# A nanobody against a bacterial cytochrome c

## The target and its site

The target is a cytochrome c from Chloroflexota, possibly one domain of a longer protein. Cytochromes c are haem proteins that carry electrons.

Target sequence: MLLLACTRGGSTAASAPSEVERGGQLYVANCQTCHGGPTGGGMMDIPPPHNSNGHTWHHSDCQIVEIVLDGPGQMGEMMRRMMGAPGGAPQMPAFRGQLAEADVRAVLAFIRTWWTPEQQEWQARVTRQAC

The binder is a nanobody of 120 residues.

Starting binder sequence: EVQLVESGGGLVQAGGSLRLSCAASGFTFSLYDMTWYRQAPGKEREWVAAISDDGMIAYADSVKGRFTISRDNSKNTVYLQMNSLKPEDTAVYYCNVWVDFGRFFDFEYWGQGTQVTVSS

Co-folded model of the target and the binder:
């Protein structure tokens, strides 16, 4: 009787969380408070959303990983303020020591599910060119 | 000193067409991605389309097949050809350039917007 086995037949692949599932857990724990979720966000949001309405999908994987792990740096924060970022805007913390590179890549895999297929291909191409 | 100036908006009947232009100055246009956004009254800004410096193109699902983005680097101008317009396309349309100096040194520049109104 294969019908009962079908209801449990896929569980071997699902017995450990997928990269996307693990990324979602990490996103809620570390990112969502500031960056929001898969929909919404406005032109004036600081920090910007990571969904289709933001510009995260313009960046390569390695650039995003670097910023998440090492932060924008002292000079980057100074430049952002000089260009008019509000003084009350939250600073992106450096997550090195709290998240491993594999954790950040899992978060990216999760965020990528929010993008259109064209945005996904755009981001993939930028990653191939820059990384 | 960076300036983006949108033009070409107006009032059009449903099913009609408009072509928006965004003239850019104050930066090396050919090196940067250009993006169109729109914002309807009382709604959040919505991404519409993007074109990279090397001609890669992406569209929001809501406009795919109806809108065409293009650029002319010799004129420092990005275009949005909007066909088969619907009342839902009524919004202020903005062009945007996003200058990336690495490590998210993002300097966003926006035009003033051009109003598109689609009557039924």
């Amino acid at each position: 009787m294969l019908l009962l086995a079908c209801t449990r037949g896929g569980s071997t692949a699902a017995s450990a969380p997928s990269e996307v599932e693990r990324g979602g857990q990490l996103y809620v724990a570390n990112c969502q408070t500031c960056h929001g979720g898969p929909t919404g966000g406005g032109m004036m949001d600081i920090p910007p959303p990571h969904n289709s309405n933001g510009h995260t999908w313009h960046h390569s994987d390695c650039q995003i990983v670097e910023i998440v792990l090492d932060g924008p740096g002292q000079m980057g924060e100074m430049m952002r303020r000089m260009m008019g970022a509000p003084g009350g805007a939250p600073q992106m913390p450096a997550f090195r020591g709290q998240l491993a590179e594999a954790d950040v890549r899992a978060v990216l895999a999760f965020i990528r599910t929010w993008w259109t297929p064209e945005q996904q291909e755009w981001q993939a191409r930028v990653t191939r060119q820059a990384c | 000193e960076v300036q983006l100036v949108e033009s070409g908006g107006g009032l059009v009947q449903a099913g009609g067409s408009l072509r928006l232009s965004c003239a850019a100055s104050g930066f090396t246009f050919s090196l940067y991605d250009m993006t169109w956004y729109r914002q309807a009254p009382g709604k959040e800004r919505e991404w519409v389309a993007a074109i990279s410096d090397d001609g890669m193109i992406a569209y929001a699902d809501s406009v795919k097949g109806r809108f065409t983005i293009s650029r002319d680097n010799s004129k420092n101008t990005v275009y949005l050809q909007m066909n088969s317009l619907k009342p839902e396309d009524t919004a202020v349309y903005y062009c945007n350039v996003w200058v990336d100096f690495g490590r998210f040194f993002d300097f966003e520049y926006w035009g003033q917007g051009t109003q598109v109104t689609v009557s039924s």

Numbering runs sequentially along each chain and does not follow a standard antibody scheme. Every structure, and every gain, loss or tie reported here, is a computational estimate rather than a measurement.

The site combines several kinds of surface. The target offers a histidine cluster (H55, H58, H59), a greasy helical strip (I64, I67, M79, M83), the aromatic W57 and W122, acidic E66, D70 and E118, and basic R80 and R125. Glycine-rich loops lie between them. In the starting model, the binder's framework residues Y37, E44, R45 and W47 meet the loops around M43 and N53, CDR2 covers W122, and CDR3 crosses the histidines and the greasy strip.

## The histidine cluster and the CDR1 edge

Trial 1 makes one change in CDR3, W98->F. In the starting design W98 lies against the target's H55, H58 and H59. Against the target, the W98->F variant is predicted to perform far better than the starting design. F98 keeps its contact with H55 and H58 but not H59, while the binder's R103 gains hydrogen bonds to the backbone of D70 and G71. Phenylalanine probably suits the histidines because it stays aromatic with less bulk. W98->F is carried forward.

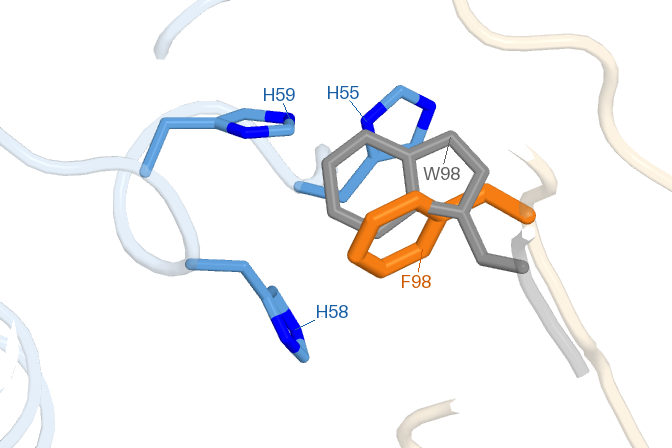
W98->F beside the target's H55, H58 and H59, with the old side chain gray, the new one orange and target residues blue. Throughout, dashed lines are the polar contacts of just the one model drawn; the discussion ignores those that don't recur across predictions.

Trial 2 combines D33->L in CDR1, S52->N in CDR2 and F105->Y in CDR3. D33 hydrogen-bonds to the target's H58 and also touches W122, S52 rests on W122, and F105 lies against R80. The binder bearing D33->L+S52->N+F105->Y is predicted to underperform the best design so far by a wide margin. The model settles on no reliable arrangement, so there are no new contacts to compare. Leucine cannot hydrogen-bond to H58 through its side chain, which may contribute, but the three changes cannot be separated. None is kept.

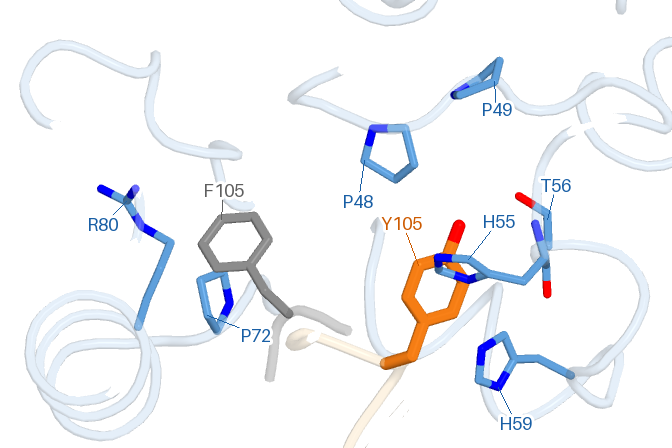
F105->Y laid onto the earlier design's pose, near the target's H55, H59, P72 and R80.

## The middle of CDR3

Trial 3 changes G102->R. G102 has no side chain, and its backbone hydrogen-bonds to the target's Q63. In comparison to the best design so far, the binder carrying G102->R shows a large predicted loss of affinity for the target. The Q63 bond is gone and R102 only grazes E66. D106 gains contact with H59, but R45 loses M43, K64 no longer rests against E118, and R103 loses its bond to the D70 backbone. A long side chain probably crowds a spot that suits glycine. The change is dropped.

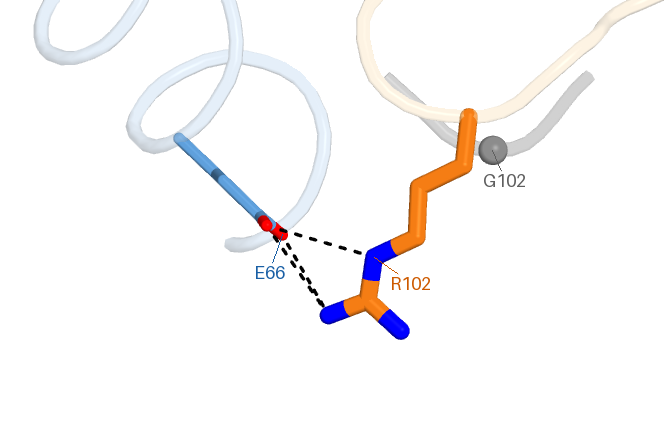
G102->R beside the target's E66.

Trial 4 combines G102->R, R103->K and F107->L. G102 again bonds to Q63 through its backbone. R103 forms a salt bridge with E66, touches I67 and hydrogen-bonds to the backbone of D70 and G71, while F107 lies against R80 and M83. Predicted affinity for the target after G102->R+R103->K+F107->L is greatly reduced. R102 makes only slight contact with Q63 and I67, K103 keeps no more than contact with E66, and L107 touches M83 and A85. R45 gains a bond to the N53 backbone. Lysine keeps the positive charge but has fewer hydrogen-bonding groups than arginine, a plausible part of the loss. The trial cannot isolate it, and the design is not adopted.

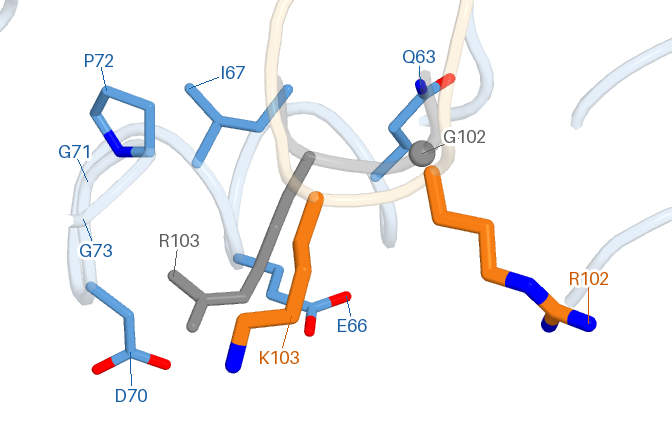
G102->R and R103->K near the target's Q63, E66, I67, D70 and G71.

Trial 5 pairs D106->Q with F107->L. D106 hydrogen-bonds to the target's H55 and H59, and F107 covers R80 and M83. For the D106->Q+F107->L variant, the interface with the target is predicted to bind far worse. No dependable pose emerges, so the new side chains cannot be placed. Glutamine removes a negative charge beside two histidines, which may matter, though the change at 107 could contribute as much. The best design so far stands.

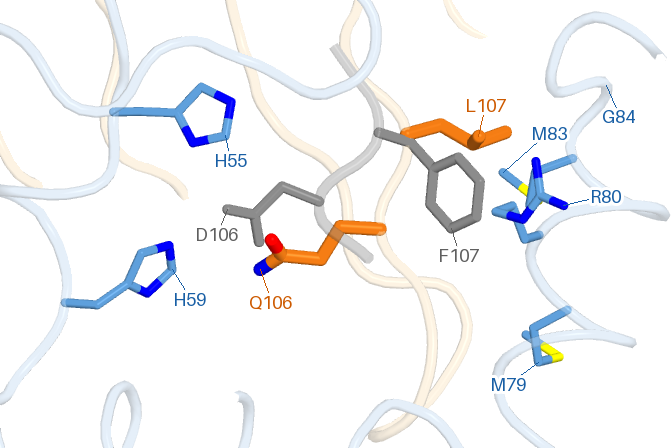
D106->Q and F107->L laid onto the earlier design's pose, near the target's H55, H59, R80 and M83.

Trial 6 combines A58->F in CDR2 with R103->L and F104->I in CDR3. A58 sits against the target's E118 and W122. R103 has the E66 and backbone contacts described above, and F104 touches P72, G76 and M79. Compared with the best design so far, A58->F+R103->L+F104->I comes out far worse in the prediction. Again the model gives no trustworthy placement. Leucine cannot make R103's hydrogen bonds to the target backbone, a likely handicap, but the share of each change is unknown. All three are dropped.

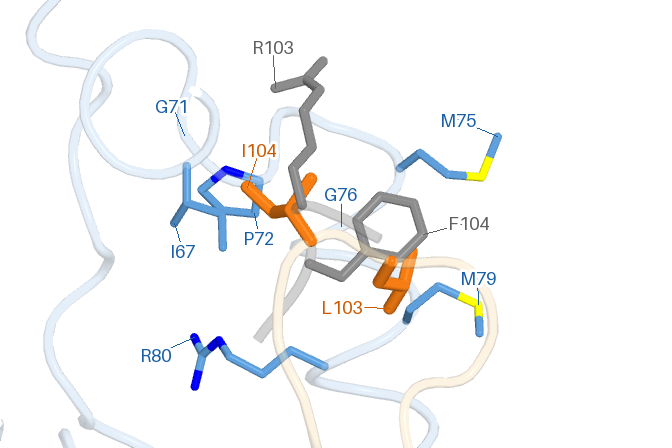
R103->L and F104->I laid onto the earlier design's pose, near the target's I67, G71, P72, G76 and M79.

## From the E118 edge to the greasy strip

Trial 7 combines Y59->R in CDR2 with D100->T and F105->M in CDR3. Y59 hydrogen-bonds to the target's E118 through its backbone, D100 touches H59 and bonds to Q63, and F105 lies against R80. Against the target, the Y59->R+D100->T+F105->M variant is predicted to perform better than the best design so far. R59 keeps the backbone bond and adds a salt bridge with E118. M105 reaches P72 and G76 as well as R80, while T100 has only slight contact with H59. R45 and Y94 lose M43. The new pairing of opposite charges at E118 may help, but the changes arrive together. All three are carried forward.

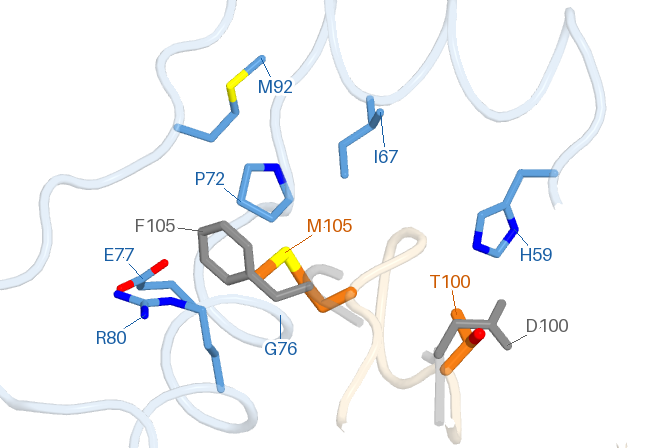
D100->T and F105->M near the target's H59, I67, P72, G76 and R80.

Trial 8 pairs F104->L with E108->L, both in CDR3. F104 now touches the target's Q63 and I67, and E108 hydrogen-bonds to H55. The binder bearing F104->L+E108->L is predicted to outperform the best design so far. L104 meets H59, Q63, I64 and I67, and L108 touches D45 and H55. R45 regains M43 and F98 regains H59, while R103 loses its salt bridge with E66. Leucine's slim, flexible, greasy side chain may fit better beside the two isoleucines, though the pair is not separated here. Both changes are carried forward.

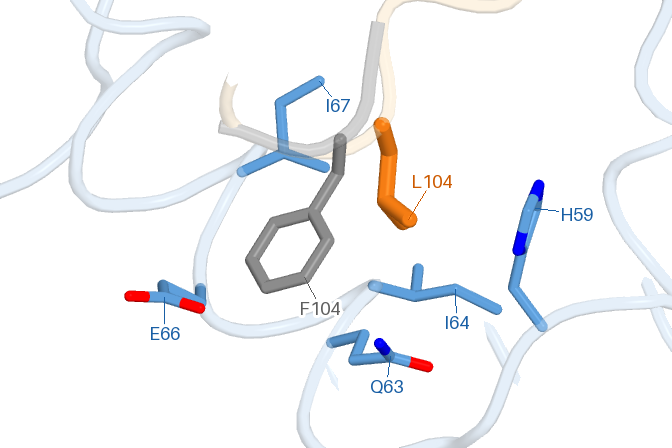
F104->L among the target's H59, Q63, I64, E66 and I67.

Trial 9 pairs R59->Y, which restores the starting residue, with L104->Y. R59 holds E118 by its salt bridge and backbone bond, and L104 sits among H59, Q63, I64 and I67. In comparison to the best design so far, the binder carrying R59->Y+L104->Y shows a large predicted loss of affinity for the target. The model finds no convincing pose. A bulkier, more polar side chain at 104 is a likely burden beside I64 and I67, but the trial does not separate it from the change at 59. R59 and L104 stay.

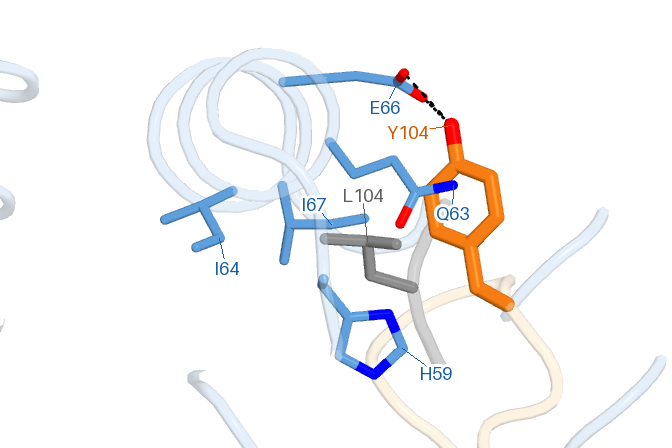
L104->Y among the target's H59, Q63, I64, E66 and I67.

## CDR1 and CDR2 around H58, W122 and E118

Trial 10 changes D33->I alone. D33 hydrogen-bonds to the target's H58 and touches W122. Predicted affinity for the target after D33->I is greatly reduced. I33 still touches both residues but makes no hydrogen bond. R103 regains its E66 salt bridge, while F98 loses H59, L104 loses I64 and L108 loses H55. The likely reason is that isoleucine cannot replace the polar, charged partner of H58. D33 stays.

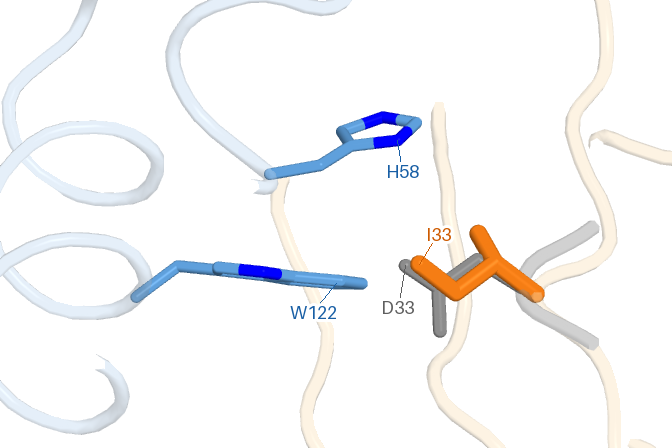
D33->I beside the target's H58 and W122.

Trial 11 changes D54->Y in CDR2. D54 forms a salt bridge with the target's R125. For the D54->Y variant, the interface with the target is predicted to bind far worse. Y54 hydrogen-bonds to Q129 instead, W110 gains M43 and L108 loses D45. The neutral tyrosine probably cannot make up for the lost charge pair. D54 stays.

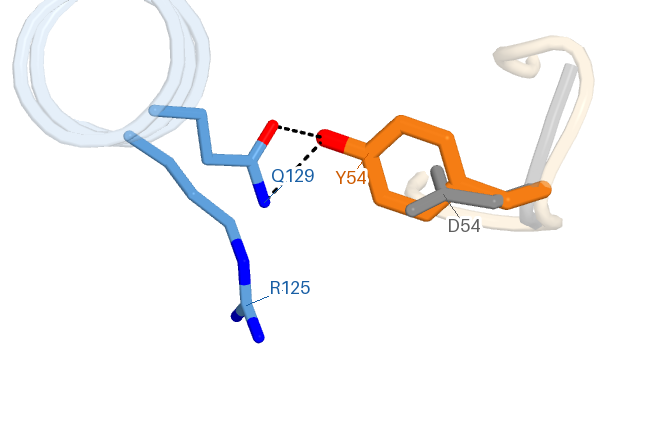
D54->Y beside the target's R125 and Q129.

Trial 12 returns to CDR3 with L104->F, where L104 touches H59, Q63, I64 and I67. Measured against the best design so far, L104->F comes out far worse in the prediction. F104 keeps only I67. Y37 and L108 gain M43 and E44 gains G41, but R45 loses M43 and D33 loses H58 altogether. The bulkier, rigid ring probably fits this spot less well. L104 stays.

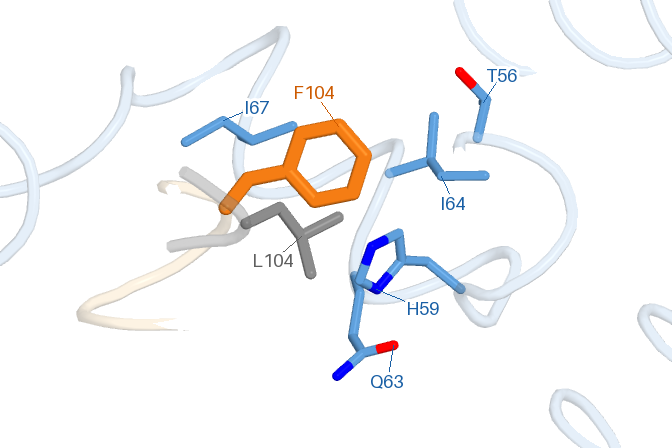
L104->F among the target's H59, Q63, I64 and I67.

Trial 13 tests R59->Y by itself, at the residue that pairs with E118. Against the target, the R59->Y variant is predicted to perform worse than the best design so far. Y59 keeps the backbone hydrogen bond but not the salt bridge, and neighbouring A58 loses W57 and Q119. Tyrosine has no positive charge to offer E118, the probable cause. R59 stays.

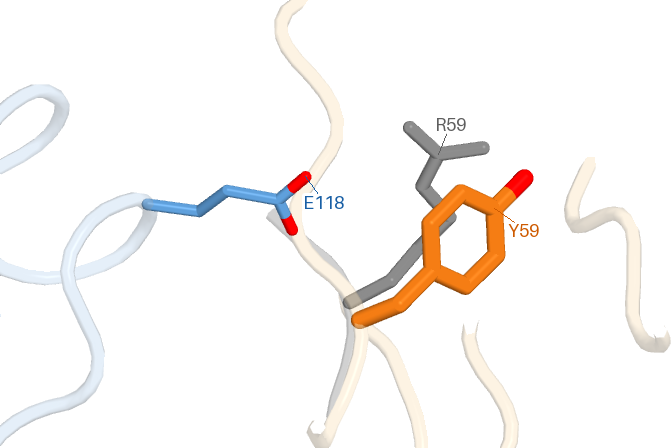
R59->Y beside the target's E118.

## The D106 contact and its neighbours

Trial 14 changes D106->N in CDR3. D106 hydrogen-bonds to the target's H59. The binder bearing D106->N is predicted to underperform the best design so far by a wide margin. N106 has no lasting contact with the target. E44 gains G41, M105 gains M79 and R103 regains its E66 salt bridge, yet D33 loses H58 and A58 loses W57. Asparagine is nearly the same size as aspartate but neutral, so the negative charge probably matters. D106 stays.

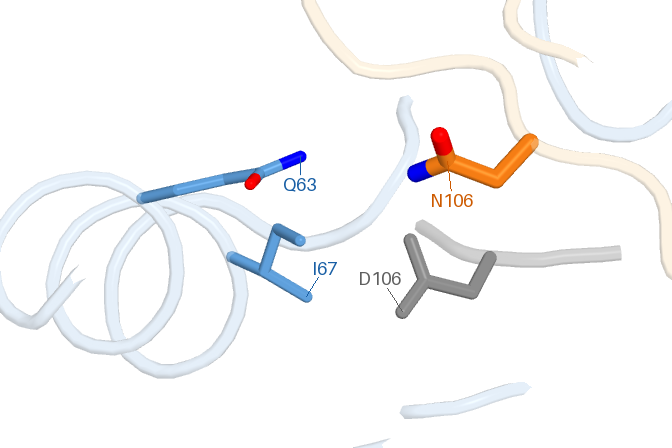
D106->N, with the old binder laid onto the new pose, near the target's Q63 and I67.

Trial 15 combines D33->Y in CDR1 with I57->F and A58->H in CDR2. D33 bonds to H58, I57 brushes E118 and W122, and A58 is surrounded by W57, E118, Q119 and W122. In comparison to the best design so far, the binder carrying D33->Y+I57->F+A58->H shows a large predicted loss of affinity for the target. No pose is reliable enough to read. Added bulk at the closely surrounded position 58 may be one cause, but the changes cannot be told apart. None is kept.

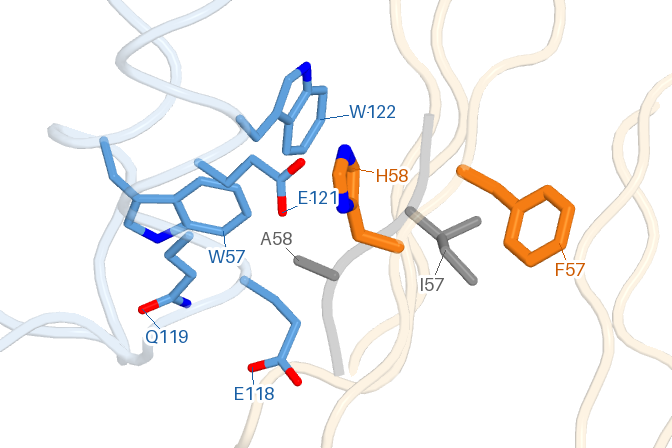
I57->F and A58->H near the target's W57, E118, Q119 and W122.

Trial 16 changes L104->I, at the position that touches H59, Q63, I64 and I67. Predicted affinity for the target after L104->I is greatly reduced. I104 touches only G76. R103 regains the E66 salt bridge, but D33 loses H58 and R45 loses M43. Isoleucine is as greasy as leucine but branches closer to the backbone, so shape is the likely difference. L104 stays.

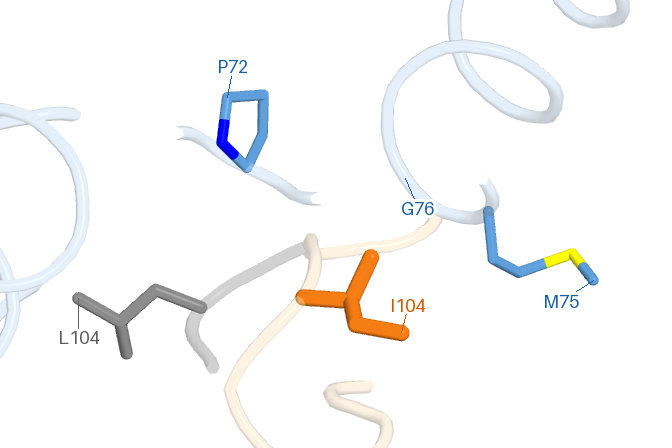
L104->I, with the old binder laid onto the new pose, near the target's P72, M75 and G76.

Trial 17 pairs I57->V in CDR2 with N96->S in CDR3. I57 brushes E118 and W122, and N96 hydrogen-bonds to the target's H55. For the I57->V+N96->S variant, the interface with the target is predicted to bind worse. V57 keeps the same light contacts, but S96 has no stable contact, A58 loses W57 and L108 loses D45. Serine's shorter side chain may not reach H55, although the trial does not isolate it. Neither change is kept.

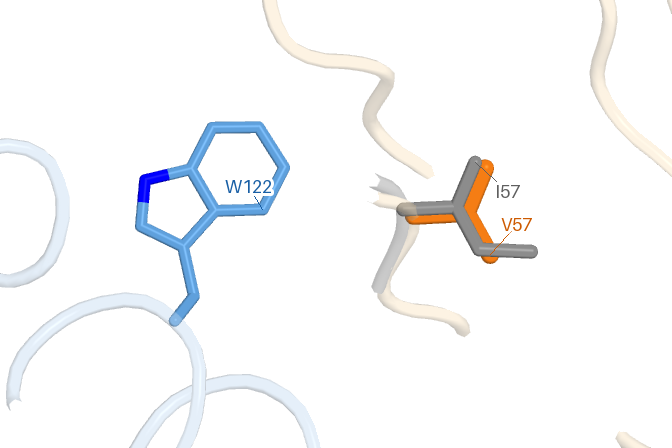
I57->V beside the target's W122.

Trial 18 combines T100->R, M105->F and F107->L in CDR3. T100 lightly meets H59, M105 covers P72, G76 and R80, and F107 covers R80 and M83. Set against the best design so far, T100->R+M105->F+F107->L comes out worse in the prediction. R100 only skims H59 and Q63, F105 moves to M79, R80 and M83, and L107 keeps only M83. R103 regains E66 but loses D70, and L104 loses H59. The contacts shift rather than vanish, and they do not show which change is responsible. None is adopted.

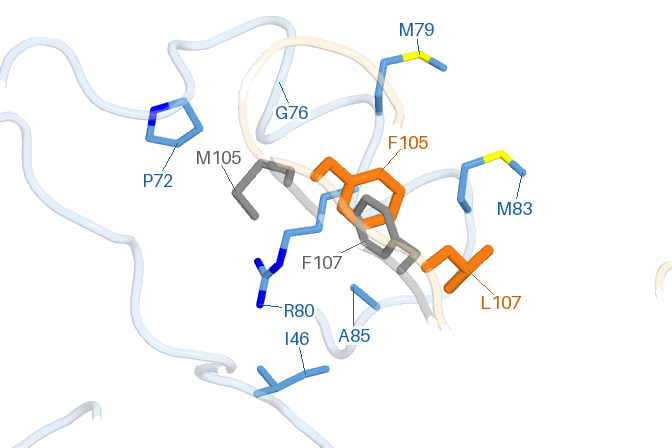
M105->F and F107->L near the target's P72, G76, M79, R80 and M83.

## The whole interface

The best design overall is the one reached in trial 8. It differs from the start by W98->F, Y59->R, D100->T, F105->M, F104->L and E108->L, and is predicted to bind far better than the starting design.

Final binder sequence: EVQLVESGGGLVQAGGSLRLSCAASGFTFSLYDMTWYRQAPGKEREWVAAISDDGMIARADSVKGRFTISRDNSKNTVYLQMNSLKPEDTAVYYCNVFVTFGRLMDFLYWGQGTQVTVSS

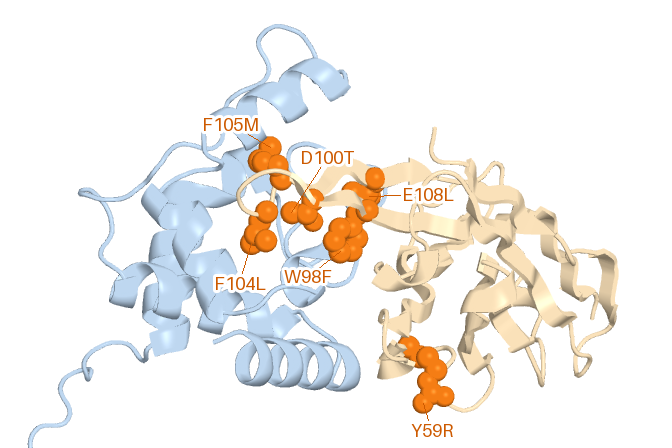
The whole final complex, with the target pale blue, the binder pale orange and the side chains that differ from the start shown as orange spheres.

## What this target wants from a binder

The predictions favor negative charge facing the histidines and R125. D33 meets H58, D106 meets H59 and D54 pairs with R125. Single changes to isoleucine, asparagine and tyrosine, respectively, are all predicted to be far worse.

At the E118 edge they favor positive charge. R59 does better than tyrosine when tested alone, and K64 also pairs with E118. Position 58, hemmed in by target residues, seems to want a small side chain, though phenylalanine and histidine were tried there only alongside other changes.

In CDR3, F98 offers the histidines an aromatic ring with less bulk than tryptophan. Position 104 is strict: leucine is favored beside I64 and I67, while phenylalanine and isoleucine each fail alone in the predictions. Glycine is favored at 102, where arginine alone is predicted to be far worse.

Other preferences are less certain. R103 probably earns its place through the backbone of D70 and G71. Its salt bridge with E66 is not enough by itself, since it returns in several weaker variants and is absent from the best design. N96, M105, F107 and L108 look useful at H55, around P72 and G76, at R80 and M83, and at D45 and H55, respectively, but each was tested only in combination.

The predictions therefore advise against neutralizing the aspartates, adding bulk at 102, or treating greasy side chains at 104 as interchangeable.